Mutations in an antibody Fv against a Thermococcus nucleotidyltransferase domain protein

The target is a polymerase beta nucleotidyltransferase domain-containing protein from Thermococcus, possibly a single domain of it.

Target sequence: MESREVVRRIKNVIMKEFSKREVNVEEVLLFGSRARGDFREGSDWDVLVVISEDIDRKKYRELWYSVYRHVDVPLDLMIVSKEAFEKYVSSPGFIYYYAAREGVKI

The site centres on a helix bearing basic residues (R57, K58, R61, R69) and aromatic ones (Y60, W64, Y65, Y68). It also takes in a loop with D54 and D56, the strand from D76 to S81, and a patch around F94.

Starting Fv: VH: QLQLQESGPGLVKPSETLTLTCTVSGGSVSGEGYVWVWIRQPPGKGLEWIGHIYDGRYTNYNPSLKSRVTVSVDTSKNQFSLKLNSVAATDTALYYCARDESETEKDGIGIWGQGTLVTVSS VL: QSALTQPASVSGSPGQSITISCTGTSSDVVLHNTLSWYQQHPGKAPELMIYKLSKRPSGVSDRFSGSKSGNTASLTISGLQAEDEADYYCSSLTGLAQEVFGGGTKLTVL

The predicted pose of the binder on its target:
């Protein structure tokens, strides 16, 4: 499966599973080696999902594992609220800093 | 009433594998969305999450331990287990099994075993 | 070494209100609606006192309340009693659905 097809599949699963659980997605970013193009065979797909509102532990796990359940590539999924993303996206010590700068909106 | 009981060795030699088992009574280890958790507490120190198994299949681990740890479920014995490879003195701790109650009104780690002390010593 | 920072100790007298803070400080920003508080008496397993920032499980006294301001969660204990003397931990999920505990706060009732 080509990388563009994998990206489309990941995004479609995210949008479907989050919508089913009434969680509004602001943005989906691919980052890390798959976005930079310096990945190795078997490298993880690093994906950040920015959601509108903070959620509880139950919903977090339901979303996180439901995506893993429907995606057959090695995925590193991160979910963050818009509030936290905006607060820390300019801080070089945070993963959001790198996701925003090297990431590809998908 | 759901109850959890840890079992395993109290003493383990360095470089060996620690195996702990949690027996679940008053309920099933199996269930959609169930989260079974291992946490440890070195003597006189704070709580450290080791990892969990979600829905009997999906594991997630503390990054500092990930290379050495495995959590699994045995439905035939109504148990879940922890394996920690290549133990060192710094793995000496009180080990708890627990349940995160995400399938109930409580959304946190609400059911804990009593803990079992594991000492790593030659 | 935790993404969640707590003071090492807090003290108060019987009848007072005290507050224990929990601040997110690492690159793994935690979702605050996943934040919980635990009480641990010596020799006992931890007990869940607060979940979802501010909710109490059945059986937990309404003297215990949780709140958030900015990236700091707070556990407030009103009408402090001798039995409240214990260690208190906050906990939350990271963006990778991993659990993080704060370093713990020893509450002394004077």
């Amino acid at each position: 499966m080509e990388s563009r097809e994998v990206v489309r599949r990941i995004k479609n699963v995210i949008m479907k599973e989050f919508s089913k659980r009434e969680v509004n997605v602001e943005e989906v970013l691919l980052f890390g080696s798959r976005a930079r193009g310096d990945f190795r065979e078997g490298s993880d797909w690093d994906v950040l999902v920015v959601i509108s509102e903070d959620i509880d532990r139950k919903k977090y796990r339901e979303l996180w594992y439901s995506v893993y359940r429907h995606v057959d590539v090695p995925l590193d999924l991160m979910i963050v609220s818009k509030e936290a993303f905006e607060k820390y996206v300019s801080s070089p010590g945070f993963i959001y800093y790198y996701a925003a700068r090297e990431g590809v909106k998908i | 009433q759901l109850q959890l009981q840890e079992s395993g060795p109290g003493l383990v030699k360095p470089s060996e594998t620690l195996t702990l088992t949690c027996t679940v009574s008053g309920g099933s280890v199996s269930g959609e969305g169930y989260v079974w958790v291992w946490i440890r507490q070195p003597p006189g120190k704070g709580l450290e999450w080791i990892g969990h198994i979600y829905d009997g299949r999906y594991t997630n681990y503390n990054p500092s331990l990930k290379s050495r740890v495995t959590v699994s479920v045995d439905t035939s014995k109504n148990q879940f287990s922890l394996k920690l490879n290549s133990v060192a003195a710094t793995d000496t701790a009180l080990y708890y099994c627990a349940r995160d109650e995400s399938e109930t009104e409580k959304d946190g780690i609400g059911i804990w075993g009593q803990g079992t002390l594991v000492t790593v010593s030659s | 070494q935790s993404a969640l920072t707590q003071p090492a100790s807090v003290s108060g007298s019987p009848g007072q209100s005290i507050t224990i803070s929990c601040t997110g400080t690492s690159s793994d920003v935690v979702l605050h609606n996943t934040l919980s508080w635990y009480q641990q008496h010596p020799g006992k397993a931890p007990e869940l006192m607060i979940y979802k920032l501010s909710k109490r499980p059945s059986g937990v006294s309404d003297r215990f309340s949780g709140s958030k301001s900015g990236n700091t969660a707070s556990l407030t204990i009103s009408g402090l009693q001798a039995e409240d003397e214990a260690d208190y931990y906050c906990s939350s999920l990271t963006g990778l659905a991993q659990e993080v505990f704060g370093g713990g706060t020893k509450l002394t009732v004077l």

Numbering is sequential along each chain. Antibody residues are marked heavy-chain or light-chain, and unmarked residues are the target's. All structures are computed, as is every gain or loss of binding; nothing is measured.

1. Light-chain H32Y and S92D together are predicted to strengthen binding over the starting Fv, and become the baseline. The histidine only grazes D54, whereas the tyrosine rests against A84. The aspartate brings a negative charge just within reach of R57, where the serine has no lasting contact. Either mutation could account for the gain.

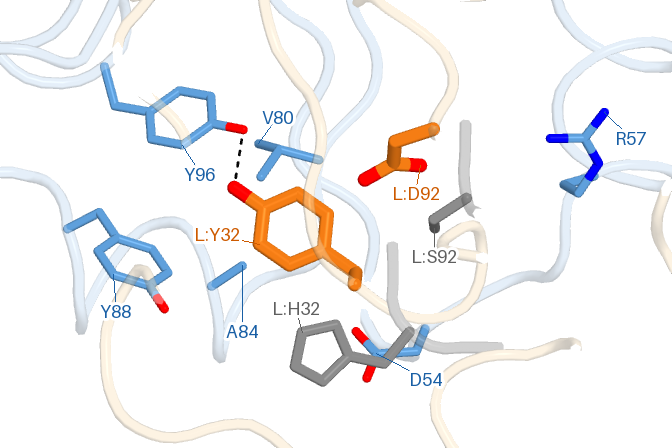
Light-chain H32Y and S92D, with old side chains in gray, new ones in orange, and target residues including D54, R57 and A84 in blue. Only one of the repeated predictions is pictured each time, with dashes for its possible hydrogen bonds; the text follows the consensus of the predictions, so the two can differ.

2. Heavy-chain G108A has a neutral predicted effect, and the baseline stands. Alanine, like glycine, only brushes R57, so the methyl group seems tolerated but adds little. Nearby, heavy-chain S102 gains contact with K58.

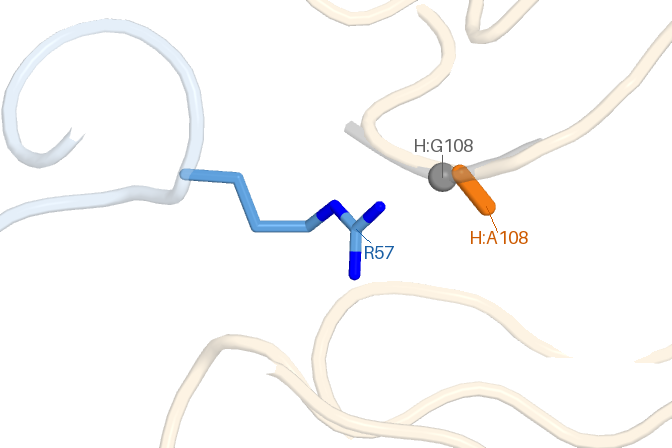
Heavy-chain G108A with target R57.

3. With light-chain S27W the modelled interface improves, and this mutant becomes the baseline. Serine meets only F94, while tryptophan spreads across M78, F94 and I95. Covering this hydrophobic patch with a broad ring probably outweighs the loss of contact between light-chain Y32 and A84.

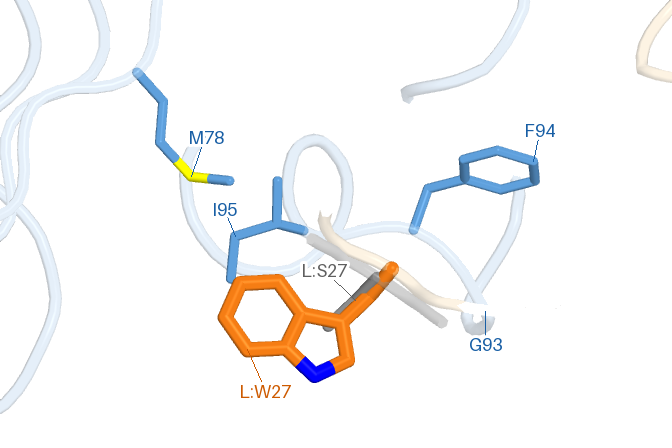
Light-chain S27W with target M78, G93, F94 and I95.

4. Heavy-chain G33L with N60F is predicted to destabilize the complex severely, and both are dropped. Neither glycine nor leucine holds a target contact. The asparagine skims W64 and Y65, whereas phenylalanine lies against Y68. Heavy-chain H52 loses its hydrogen bond to Y65, and heavy-chain Y58 leaves R69. These losses may outweigh new polar contacts with R57 and R61 elsewhere.

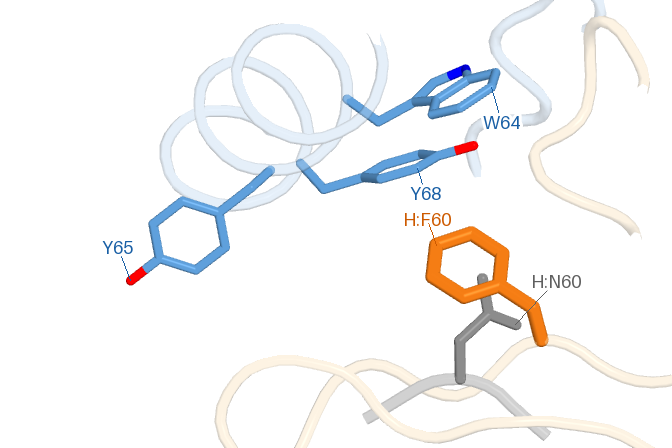
Heavy-chain N60F with target W64, Y65 and Y68.

5. Heavy-chain Y54W is predicted to weaken binding and is not kept. Tryptophan retains the tyrosine's contacts with R61 and Y65 and adds E62, but heavy-chain D107 loses its hydrogen bond to the K58 backbone. The larger ring may shift how the neighbouring loops sit.

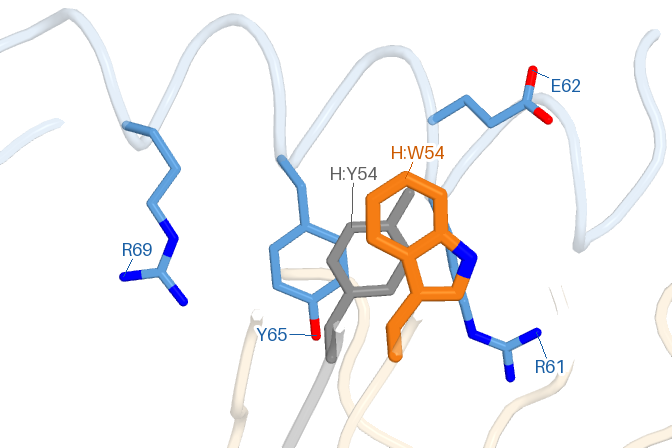
Heavy-chain Y54W with target R61, E62, Y65 and R69.

6. Light-chain G95R leaves predicted binding about the same, so glycine stays. The backbone hydrogen bond to Y60 persists and another forms to W64, while the arginine lies along M78 and makes a salt bridge with D76. The cost of desolvating and ordering a long charged side chain may cancel these gains.

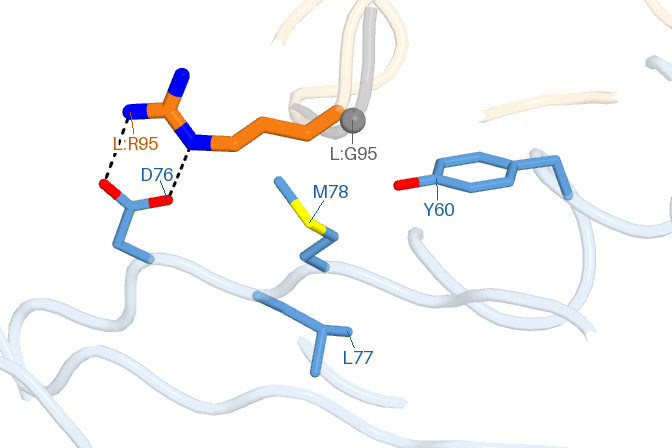
Light-chain G95R with target Y60, D76, L77 and M78.

7. For heavy-chain G33L with Y54F, the predicted effect is negative and the baseline holds. Leucine reaches E62, which glycine does not, and phenylalanine keeps the tyrosine's contacts with R61 and Y65. A nonpolar group beside a carboxylate could be responsible, as could the missing hydroxyl.

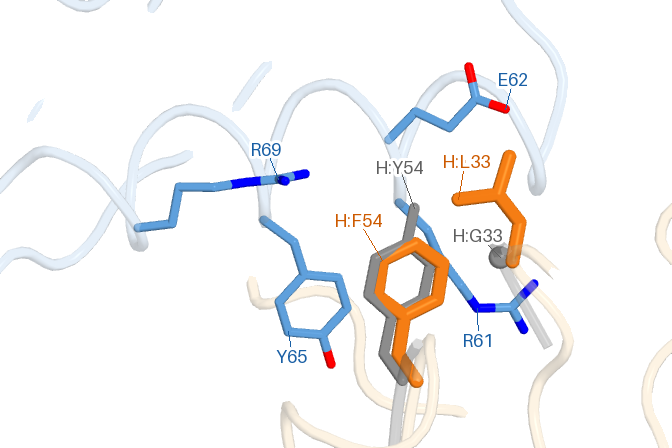
Heavy-chain G33L and Y54F with target R61, E62, Y65 and R69.

8. Light-chain A97Y is predicted to destabilize the complex and is set aside. Alanine sits against Y60 and W64. Tyrosine extends to R61 and Y65 as well and adds a backbone hydrogen bond to Y60, but light-chain E99 loses its salt bridge to R61. The extra bulk seems to displace a more valuable charge pair.

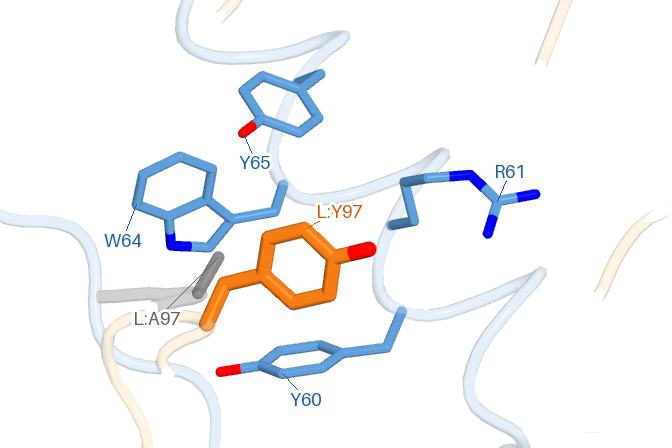
Light-chain A97Y with target Y60, R61, W64 and Y65.

9. With light-chain G95Y the modelled interface is about as good as before, and the baseline is retained. The backbone bonds to W64 as well as Y60, and the new side chain meets M78 and hydrogen-bonds to Y96. As with arginine, added contacts bring no net benefit, perhaps because glycine's backbone freedom is worth as much.

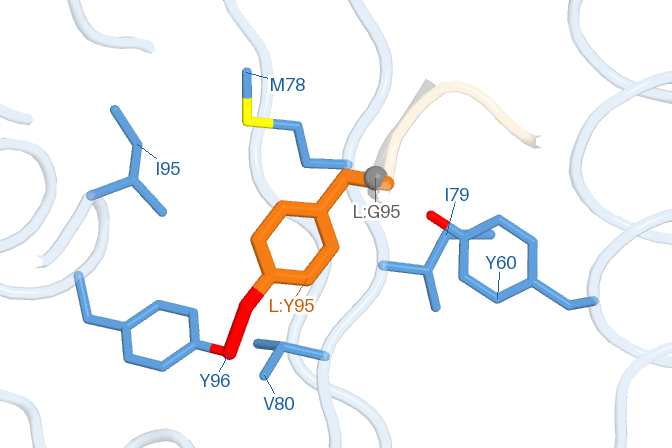
Light-chain G95Y with target residues including Y60, M78 and Y96.

10. When heavy-chain Y54F is paired with N60F, the modelled interface deteriorates sharply, and neither is kept. Heavy-chain F54 retains Y65 but loses R61, and heavy-chain F60 finds no stable partner. Hydrogen bonds disappear from heavy-chain H52 to Y65, heavy-chain D107 to K58, and light-chain G95 to Y60. Mutant 4 also loses the Y65 bond, casting suspicion on the shared heavy-chain N60F without isolating it.

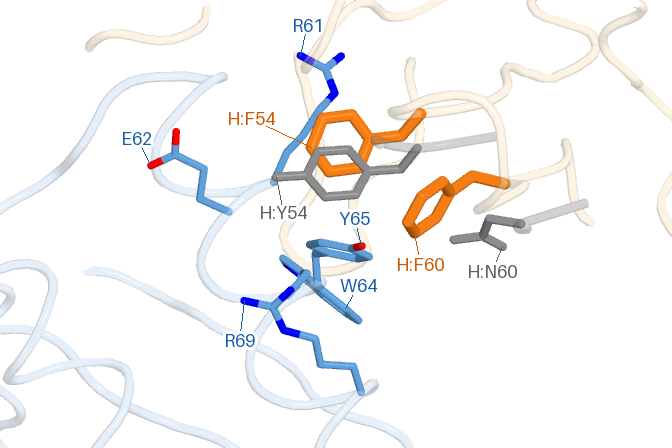
Heavy-chain Y54F and N60F with target residues including R61, W64 and Y65.

11. Heavy-chain E32L with Y54F is predicted to weaken binding, leaving the baseline in place. Neither glutamate nor leucine engages the target, and phenylalanine again holds Y65 without R61. Heavy-chain S102 gains a hydrogen bond to R61, but light-chain W27 slips off F94. Lost packing may explain the result, though each mutation's share is unclear.

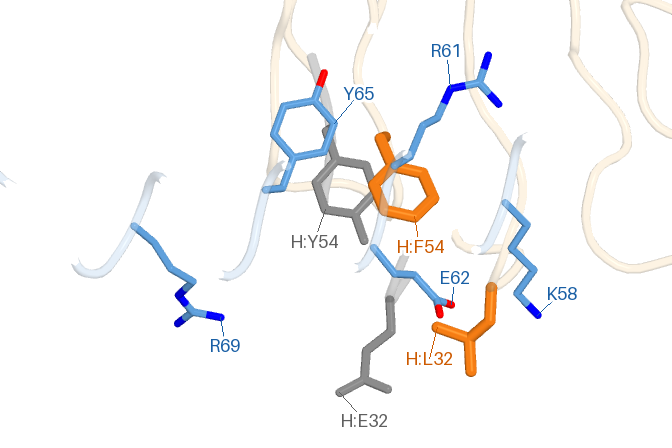
Heavy-chain E32L and Y54F with target residues including K58, R61 and Y65.

12. The predicted effect of light-chain V30M is strongly negative, so valine stays. Valine lightly touches Y96, and methionine has no persistent target contact. Light-chain Y32 now meets I79, and light-chain N33 forms a backbone hydrogen bond with I55. These contacts do not explain so large a loss; the branched valine may help shape its loop.

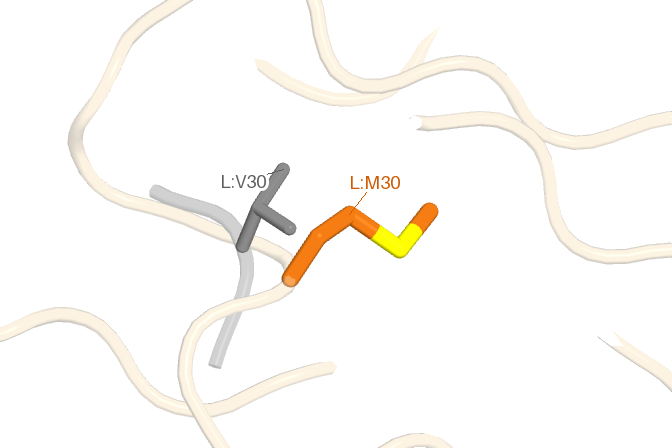
Light-chain V30M, with the old binder laid onto the new pose and no target residue close enough to draw.

13. Light-chain N33D is predicted to weaken binding greatly and is discarded. Asparagine sits at the edge of D54, I55 and D56, whereas aspartate presses against D56. The side chains are nearly the same size, so repulsion from this acidic loop is the likely cause.

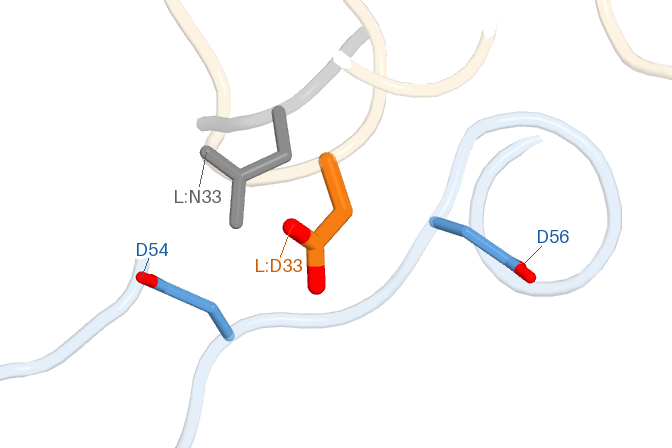
Light-chain N33D with target D54 and D56.

14. Light-chain L96I is predicted to destabilize the complex markedly, and leucine is retained. Leucine lies across D76 and M78, while isoleucine keeps only M78. Moving the branch closer to the backbone probably spoils the fit against the strand, despite similar hydrophobicity.

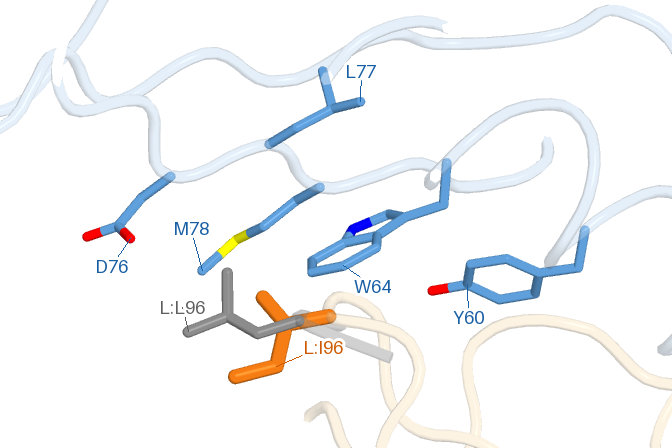
Light-chain L96I with target residues including D76, L77 and M78.

15. With heavy-chain Y54F and Y58L the modelled interface deteriorates badly, and the baseline stands. Heavy-chain F54 again loses R61. Heavy-chain Y58 spans Y65, Y68 and R69, but leucine reaches only Y65, and the antibody's own heavy-chain R57 comes near the like-charged R69. The loss exceeds those in mutants 7 and 11, suggesting that the ring of heavy-chain Y58 matters on this aromatic, cationic surface.

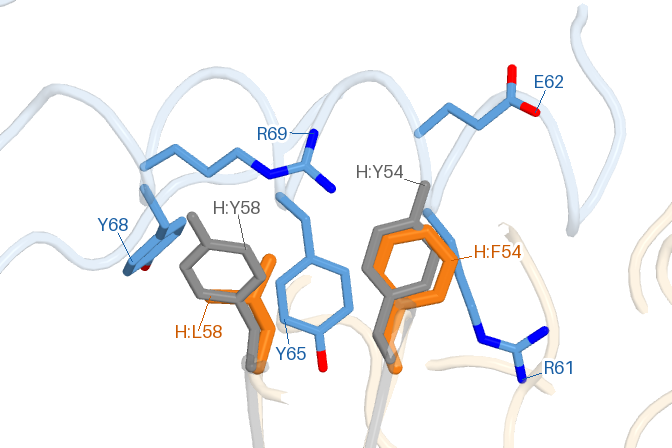
Heavy-chain Y54F and Y58L with target residues including R61, Y65, Y68 and R69.

16. Heavy-chain Y54V with D107Q has a negative predicted effect and is not adopted. Valine keeps Y65 but misses R61. Glutamine replaces the aspartate's like-charge approach to D56 with a hydrogen bond, yet gives up the hydrogen bonds to R57 and K58. Heavy-chain R57 also nears R69. Relieving the repulsion at D56 apparently does not repay these combined costs.

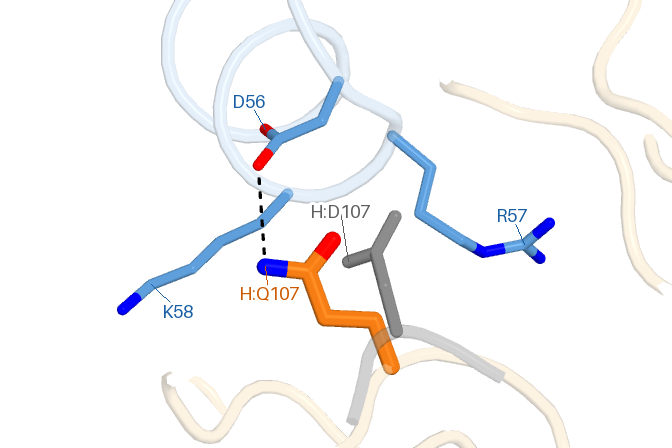
Heavy-chain D107Q with target D56, R57 and K58.

The best design is mutant 3, carrying light-chain S27W, H32Y and S92D. It is predicted to bind far better than the starting Fv, with moderate confidence in the modelled interface. In this model light-chain Y32 rests on V80 and hydrogen-bonds to the S81 backbone.

Final Fv: VH: QLQLQESGPGLVKPSETLTLTCTVSGGSVSGEGYVWVWIRQPPGKGLEWIGHIYDGRYTNYNPSLKSRVTVSVDTSKNQFSLKLNSVAATDTALYYCARDESETEKDGIGIWGQGTLVTVSS VL: QSALTQPASVSGSPGQSITISCTGTSWDVVLYNTLSWYQQHPGKAPELMIYKLSKRPSGVSDRFSGSKSGNTASLTISGLQAEDEADYYCSDLTGLAQEVFGGGTKLTVL

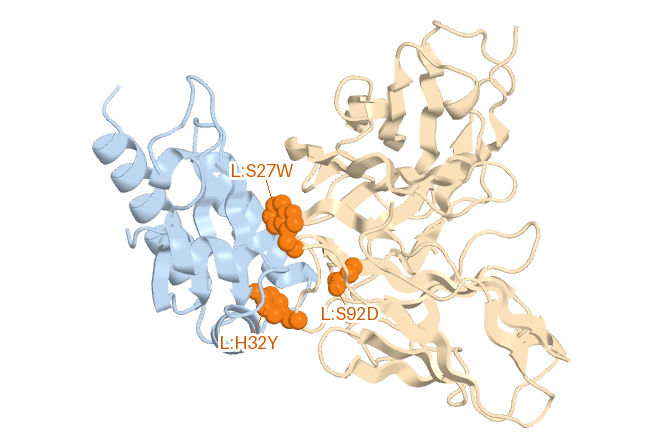
The whole final complex, with the target in pale blue, the binder in pale orange, and side chains that differ from the start as orange spheres.

The predictions favor a binder that covers the target's hydrophobic patch and complements its charges. On the patch and strand, that means a broad aromatic at light-chain 27 over M78, F94 and I95, and leucine at light-chain 96. Light-chain Y32 and D92 are favored as a pair. Acidic heavy-chain D100 and light-chain E99 engage R57 and R61, while the acidic loop takes a basic light-chain K52 and a neutral light-chain N33. Along the helix, the models favor keeping tyrosines at heavy-chain 54 and 58, together with the hydrogen bonds of heavy-chain H52 and D107.

The predictions argue against a negative charge at light-chain 33, a bulky ring at light-chain 97 and probably at heavy-chain 60, and even the conservative-looking light-chain V30M and L96I. Extra contacts alone, as at light-chain 95, do not ensure stronger predicted binding, and added bulk appears most useful where it covers nonpolar surface while leaving salt bridges and hydrogen bonds intact.